# Mutations in a minibinder against the END3 EH domain

The target is the EH domain of actin cytoskeleton-regulatory complex protein END3 from Lodderomyces elongisporus.

Target sequence: DKSTYETIYQLKNDRFGRIRFDSLESLYATLRNVPKSEISSAWNLVNPKSFETIDKDQTIVFLHILNQRENGKRIPRGVPASLRATFSKE

Starting binder sequence: MSARARAIRVVVARIKSTDDAVRAIRYLSRLFARLWRQGTRARRREARQLFGIVEGMLRRYRREGDREAVREARKQRAVMRREMRQ

The two are predicted to dock like this:
Amino acid sequence: DKSTYETIYQLKNDRFGRIRFDSLESLYATLRNVPKSEISSAWNLVNPKSFETIDKDQTIVFLHILNQRENGKRIPRGVPASLRATFSKE
Amino acid sequence: MSARARAIRVVVARIKSTDDAVRAIRYLSRLFARLWRQGTRARRREARQLFGIVEGMLRRYRREGDREAVREARKQRAVMRREMRQ
Repeated sequence: DKSTYETIYQLKNDRFGRIRFDSLESLYATLRNVPKSEISSAWNLVNPKSFETIDKDQTIVFLHILNQRENGKRIPRGVPASLRATFSKE
Repeated sequence: MSARARAIRVVVARIKSTDDAVRAIRYLSRLFARLWRQGTRARRREARQLFGIVEGMLRRYRREGDREAVREARKQRAVMRREMRQ
């Protein structure tokens, strides 16, 4: 699954390695169990500084969260500390 | 079809610009080569799925008249065919 997320990133990033929220609309359309509010919530979770775009590592985690929600897992209220450290690295 | 190949199909079907098409075709060719050279049954099956995606892109861009994307897809299809012969 990590390799799938990396492939999506490689196909959708801009010339500068960044992903906009709306760049992934085609994938959001395939989600049956994740409403748009939960997609937005997951985006805010990996992007706590609210930048317009995110990098590769943030994208991989973002897609992982969406995949887990699609498969019936909930986003944890407290992101594990190790994952939060990944998000906070700039 | 693998989950990765399925996701790729969704993404590439919605590519709108020639530059993005060319980048995607080149990326898929590199991913194909990596999987093919690893040589396991599962990896070669997935590589064949990627080859099919590039062939689908070639048909699409011929229909749409995108000469640059067609040229790149034909080029990379030839590269992939050579890999499969080795």

All structures and outcomes below are computed predictions, plausible but not confirmed by experiment.

## Helix 1 against the target helices

The first trial, I8H in binder helix 1, gives a much poorer predicted binder than the starting design, which serves as the parent sequence. Binder Ile8 rests against target Thr7 and Leu11, whereas the histidine variant has no reliable bound position. A polar ring probably suits this largely nonpolar spot poorly.

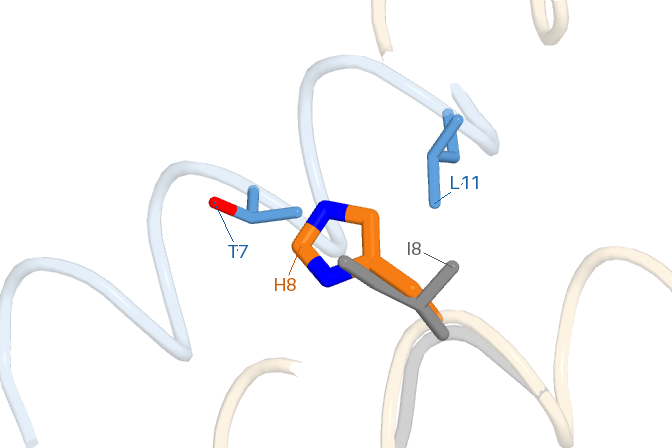
I8H is overlaid on the parent's pose, with the old side chain in gray, the new one in orange, and target Thr7 and Leu11 in blue. Here and below, any dashes link polar atoms that lie close in one sampled model; the description keeps to bonds found in a majority of the models.

With V10A, computed binding goes down sharply. Binder Val10 lies against target Ser26 and Thr30, and after the mutation the complex cannot be modelled with confidence. Alanine is likely too short to cover this patch.

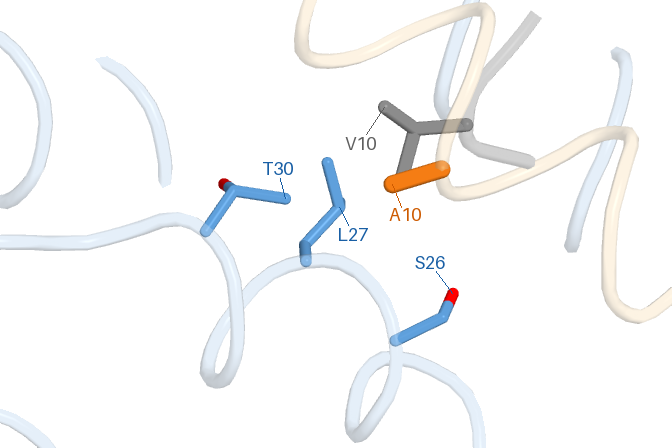
V10A is shown with target Ser26, Leu27 and Thr30.

R4I is predicted to be highly deleterious. Near the start of helix 1, binder Arg4 runs along target Ser3, Thr4 and Thr7; with isoleucine, the binder's placement becomes uncertain. These hydroxyl-bearing residues may prefer a long, flexible, polar partner to a branched hydrocarbon.

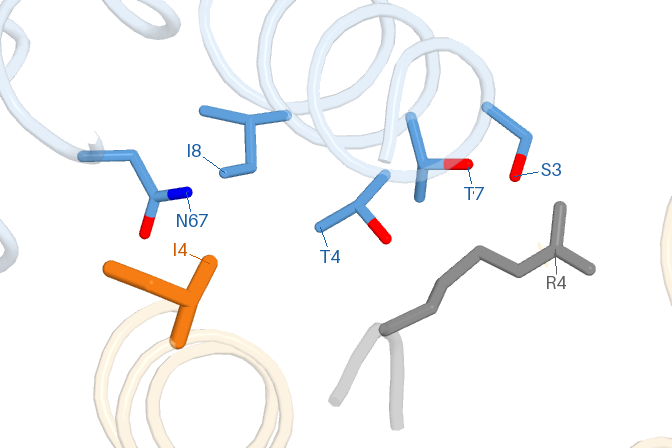
R4I is overlaid on the parent's pose, near target Ser3, Thr4, Thr7 and Ile8.

V11A is predicted to destabilize the complex severely. Binder Val11 sits among target Leu11, Lys12 and Leu27, and the alanine variant finds no dependable docking arrangement. This parent sequence appears to need the nonpolar surface that valine buries.

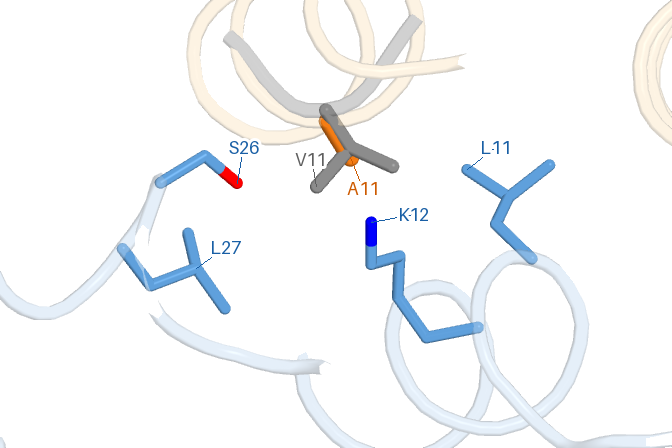
V11A is overlaid on the parent's pose, beside target Leu11, Lys12, Ser26 and Leu27.

The I8F trial yields a far poorer predicted binder. The contact of binder Ile8 with target Thr7 and Leu11 gives way to an ill-defined complex. Since phenylalanine is hydrophobic yet fares like histidine, ring bulk is a likelier shared cause than polarity.

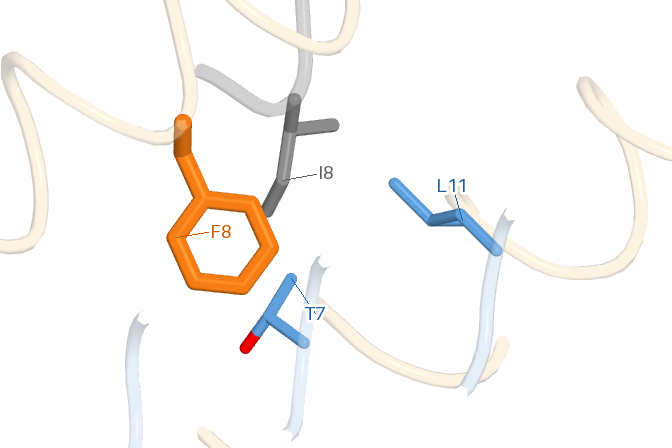
I8F is shown with target Thr7 and Leu11.

## Helix 2 along target Thr7, Leu11 and Lys12

In binder helix 2, L31F is predicted to be very harmful. Binder Leu31 only grazes target Thr7, yet phenylalanine leaves the binding mode unresolved. So slight a contact does not explain the size of the loss.

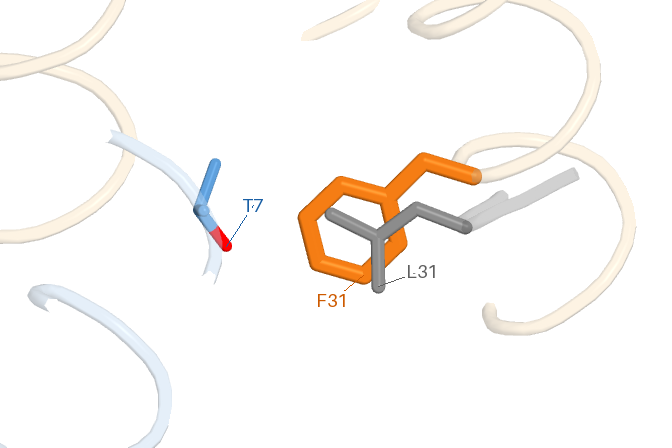
L31F is shown next to target Thr7.

Computed binding also goes down with L31H, though less steeply. Histidine replaces the leucine at the edge of target Thr7, and again no trustworthy placement emerges. Either ring may disturb how the binder's own helices fit together, although the contacts do not establish this.

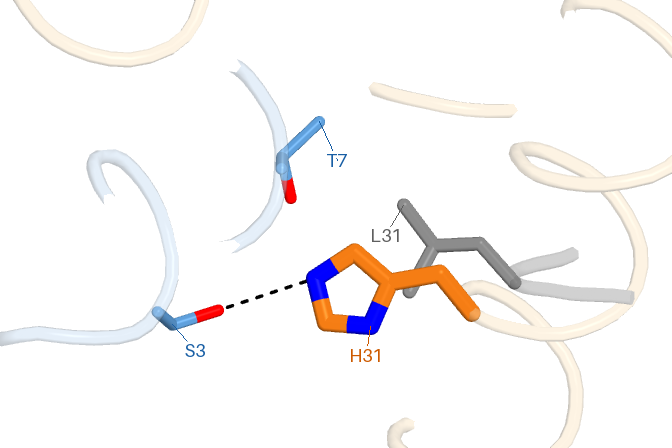
L31H is shown with target Ser3 and Thr7.

D20E is predicted to stabilize the complex greatly. Binder Asp20 has no consistent partner on the target, whereas Glu20 forms a salt bridge with target Lys12. The charge is unchanged, so the extra methylene probably supplies the reach needed to meet the lysine. The D20E variant becomes the parent sequence.

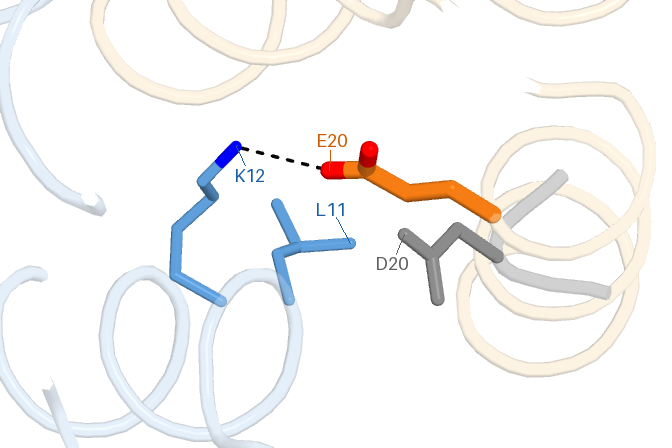
D20E is shown with target Leu11 and Lys12.

On this background, A24I makes a poorer predicted binder. Binder Ala24 just brushes target Leu11, and isoleucine makes fuller contact with it. However, binder Ile8 loses target Leu11 and binder Val11 loses target Leu27, suggesting that added bulk on helix 2 displaces helix 1.

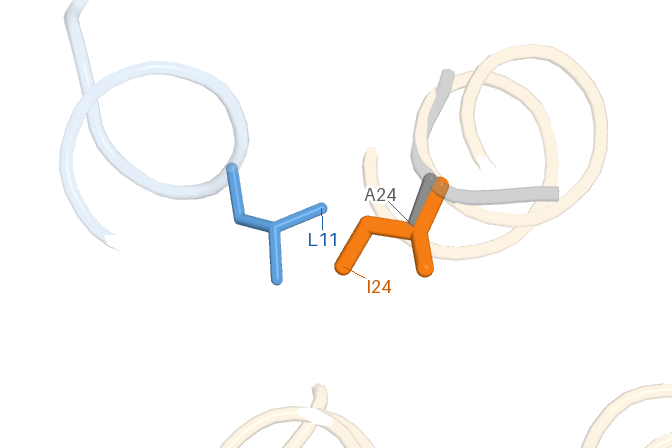
A24I is shown beside target Leu11.

## Both helices around target Thr7 and Leu11

With I8A, computed binding goes up substantially. Binder Ala8 only skims target Thr7 and Leu11, where isoleucine was in close contact, but its neighbours gain. Binder Val12 and Leu28 now meet target Leu11, and the backbone of binder Val10 hydrogen-bonds to target Ser26. The smaller side chain seems to let the binder settle more snugly, consistent with the results for histidine and phenylalanine. The parent sequence is now I8A/D20E.

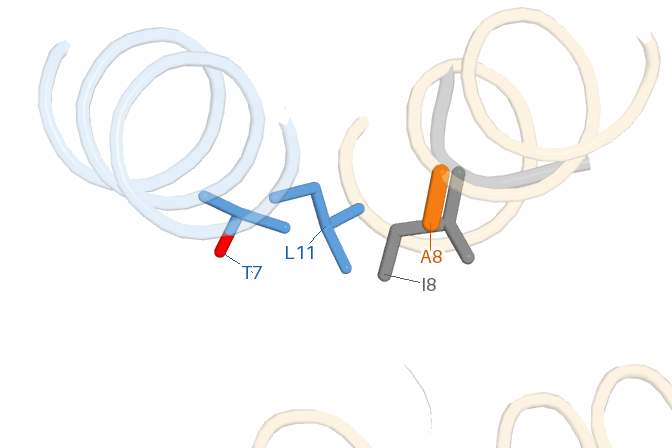
I8A is shown with target Thr7 and Leu11.

L31Q is predicted to be strongly deleterious. Glutamine gives up the marginal contact of binder Leu31 with target Thr7, and binder Tyr27 loses its hydrogen bond to that threonine. Together with the phenylalanine and histidine results, this suggests that leucine's shape and aliphatic character help to position the tyrosine, one helical turn away.

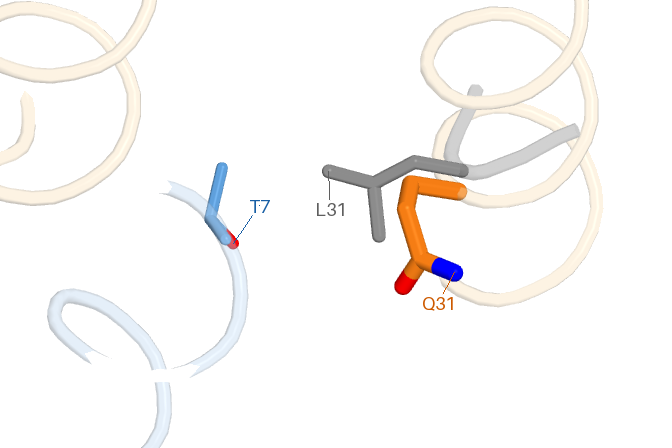
L31Q is shown next to target Thr7.

The R4K trial lowers computed binding. In the parent sequence, binder Arg4 lies against target Ser3 and Thr7 and makes a backbone hydrogen bond to target Thr4. Lysine keeps the packing and hydrogen-bonds to target Ser3 instead, while the bond from binder Tyr27 to target Thr7 disappears. Positive charge alone apparently cannot reproduce the fit of arginine.

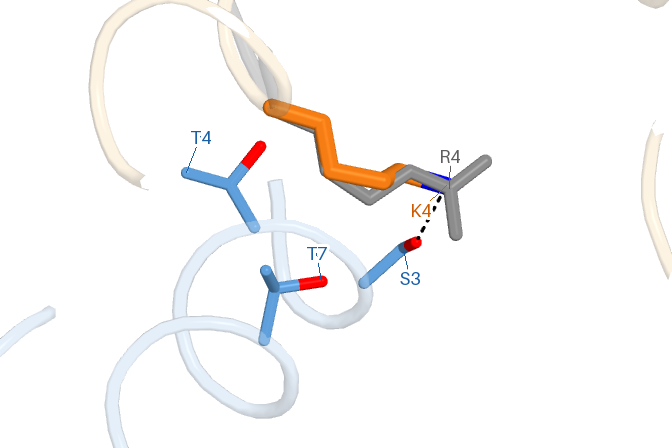
R4K is shown with target Ser3, Thr4 and Thr7.

V11A, repeated on the I8A/D20E parent sequence, is predicted to be roughly neutral. Binder Val11 here contacts target Ile8, Leu11 and Lys12. Alanine loses target Ile8 but retains the others and adds a backbone hydrogen bond to target Lys12. The interface now seems less dependent on valine, although neither retained mutation can be credited alone. The parent sequence keeps Val11.

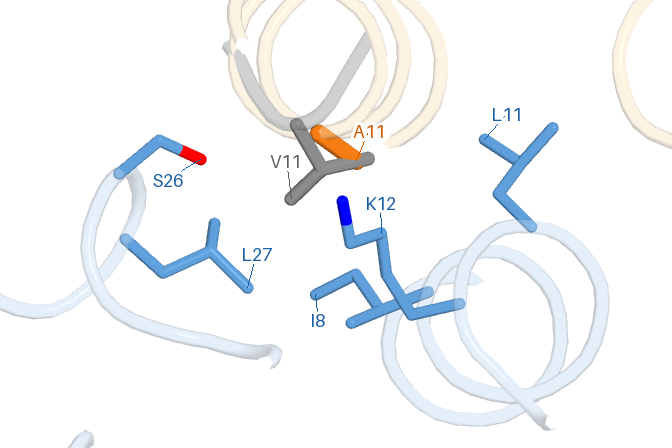
V11A is shown among target Ile8, Leu11, Lys12, Ser26 and Leu27.

A8L is predicted to destabilize the complex markedly. The light contact of binder Ala8 with target Thr7 and Leu11 is replaced by an uncertain binding mode, probably through crowding. The starting design accommodates the equally large isoleucine, so shape may matter as well as volume.

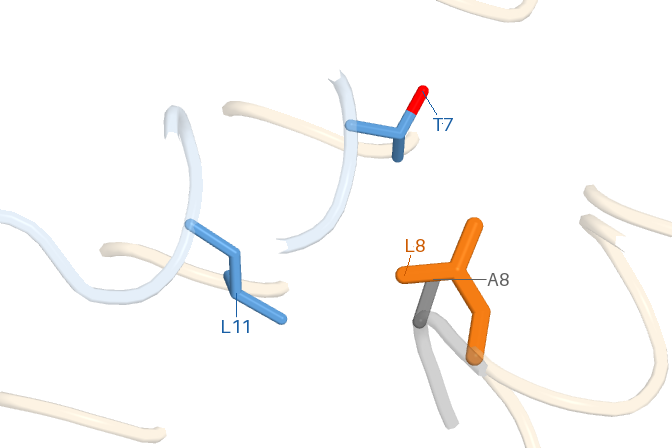
A8L is shown with target Thr7 and Leu11.

## The ends of helix 1 and the middle of helix 2

Computed binding is essentially unchanged by A3R. Binder Ala3 makes glancing contact with target Thr4, while arginine forms a salt bridge with target Asp1. An ion pair at a presumably exposed, mobile chain end may gain little over contact with water. The mutation is not carried forward.

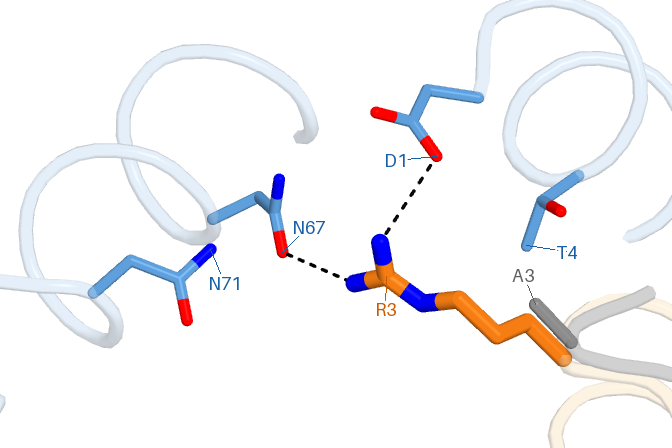
A3R is shown with target Asp1, Thr4, Asn67 and Asn71.

Toward the other end of helix 1, R14G is predicted to be beneficial. Binder Arg14 leans on target Ser26, whereas glycine scarcely reaches target Lys12 and Ser26. The contacts alone do not explain the gain, but removing bulk and positive charge near that lysine may ease crowding or repulsion. R14G joins the parent sequence.

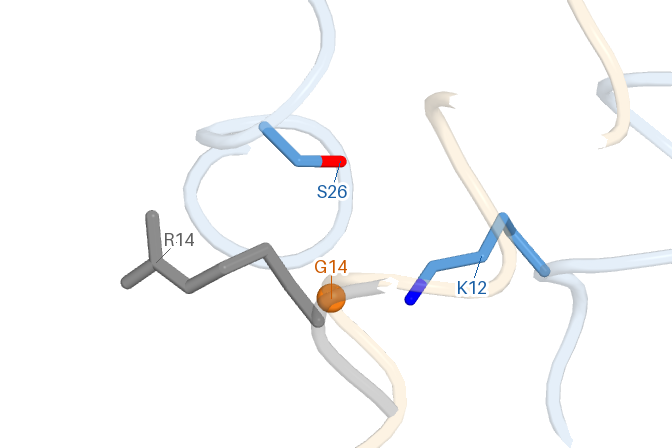
R14G is shown with target Lys12 and Ser26.

In helix 2, L28R produces a much poorer predicted binder. Binder Leu28 presses against target Leu11, and the arginine variant cannot be placed reliably. The likely cause is the cost of bringing a charged group into a contact between hydrocarbon side chains.

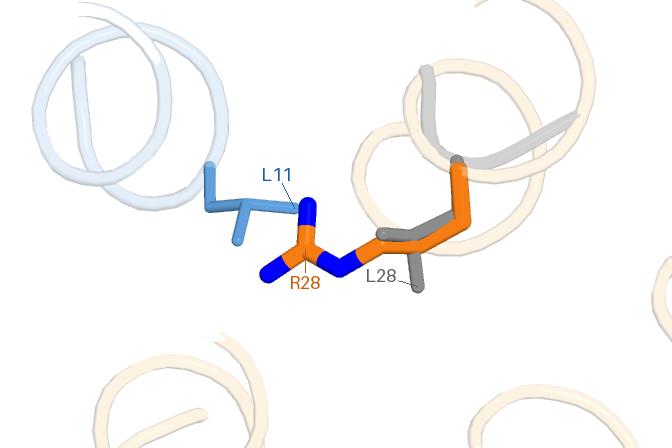
L28R is overlaid on the parent's pose, beside target Leu11.

## The interface as a whole

The best design of the series is I8A/R14G/D20E, a far better predicted binder than the starting design, with a confidently modelled interface.

Final binder sequence: MSARARAARVVVAGIKSTDEAVRAIRYLSRLFARLWRQGTRARRREARQLFGIVEGMLRRYRREGDREAVREARKQRAVMRREMRQ

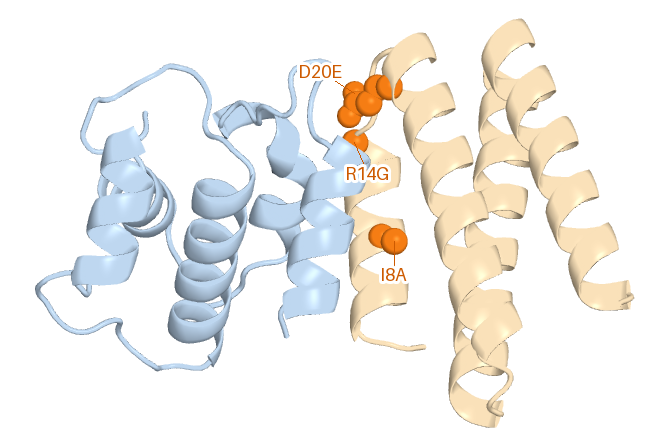
The whole complex is shown with the target in pale blue, the binder in pale orange and the I8A/R14G/D20E sites as orange spheres.

The predictions favor nonpolar packing around target Leu11, supplied by binder Val11, Val12, Tyr27 and Leu28. Binder Ala7 covers target Ile8, and binder Val10 extends the interface over target Ser26, Leu27 and Thr30. Alanine can stand in for binder Val11 in the I8A/D20E background, but not in the starting one.

Around this core, the predictions favor glutamate at binder position 20 to reach target Lys12, and arginine at binder position 4 along target Ser3 and Thr7. The hydrogen bond from binder Tyr27 to target Thr7 appears worth preserving, as does the nearby binder Leu31. Binder Arg23, which no trial tests, hydrogen-bonds to the backbone of target Asn13 and lies against target Asp14.

Small residues are preferred at binder positions 8, 14 and 24, where more direct contact does not bring better computed binding. The predictions argue against bulk at those sites, arginine at binder position 28, aromatic or polar replacements for binder Leu31, and shortening binder Val10.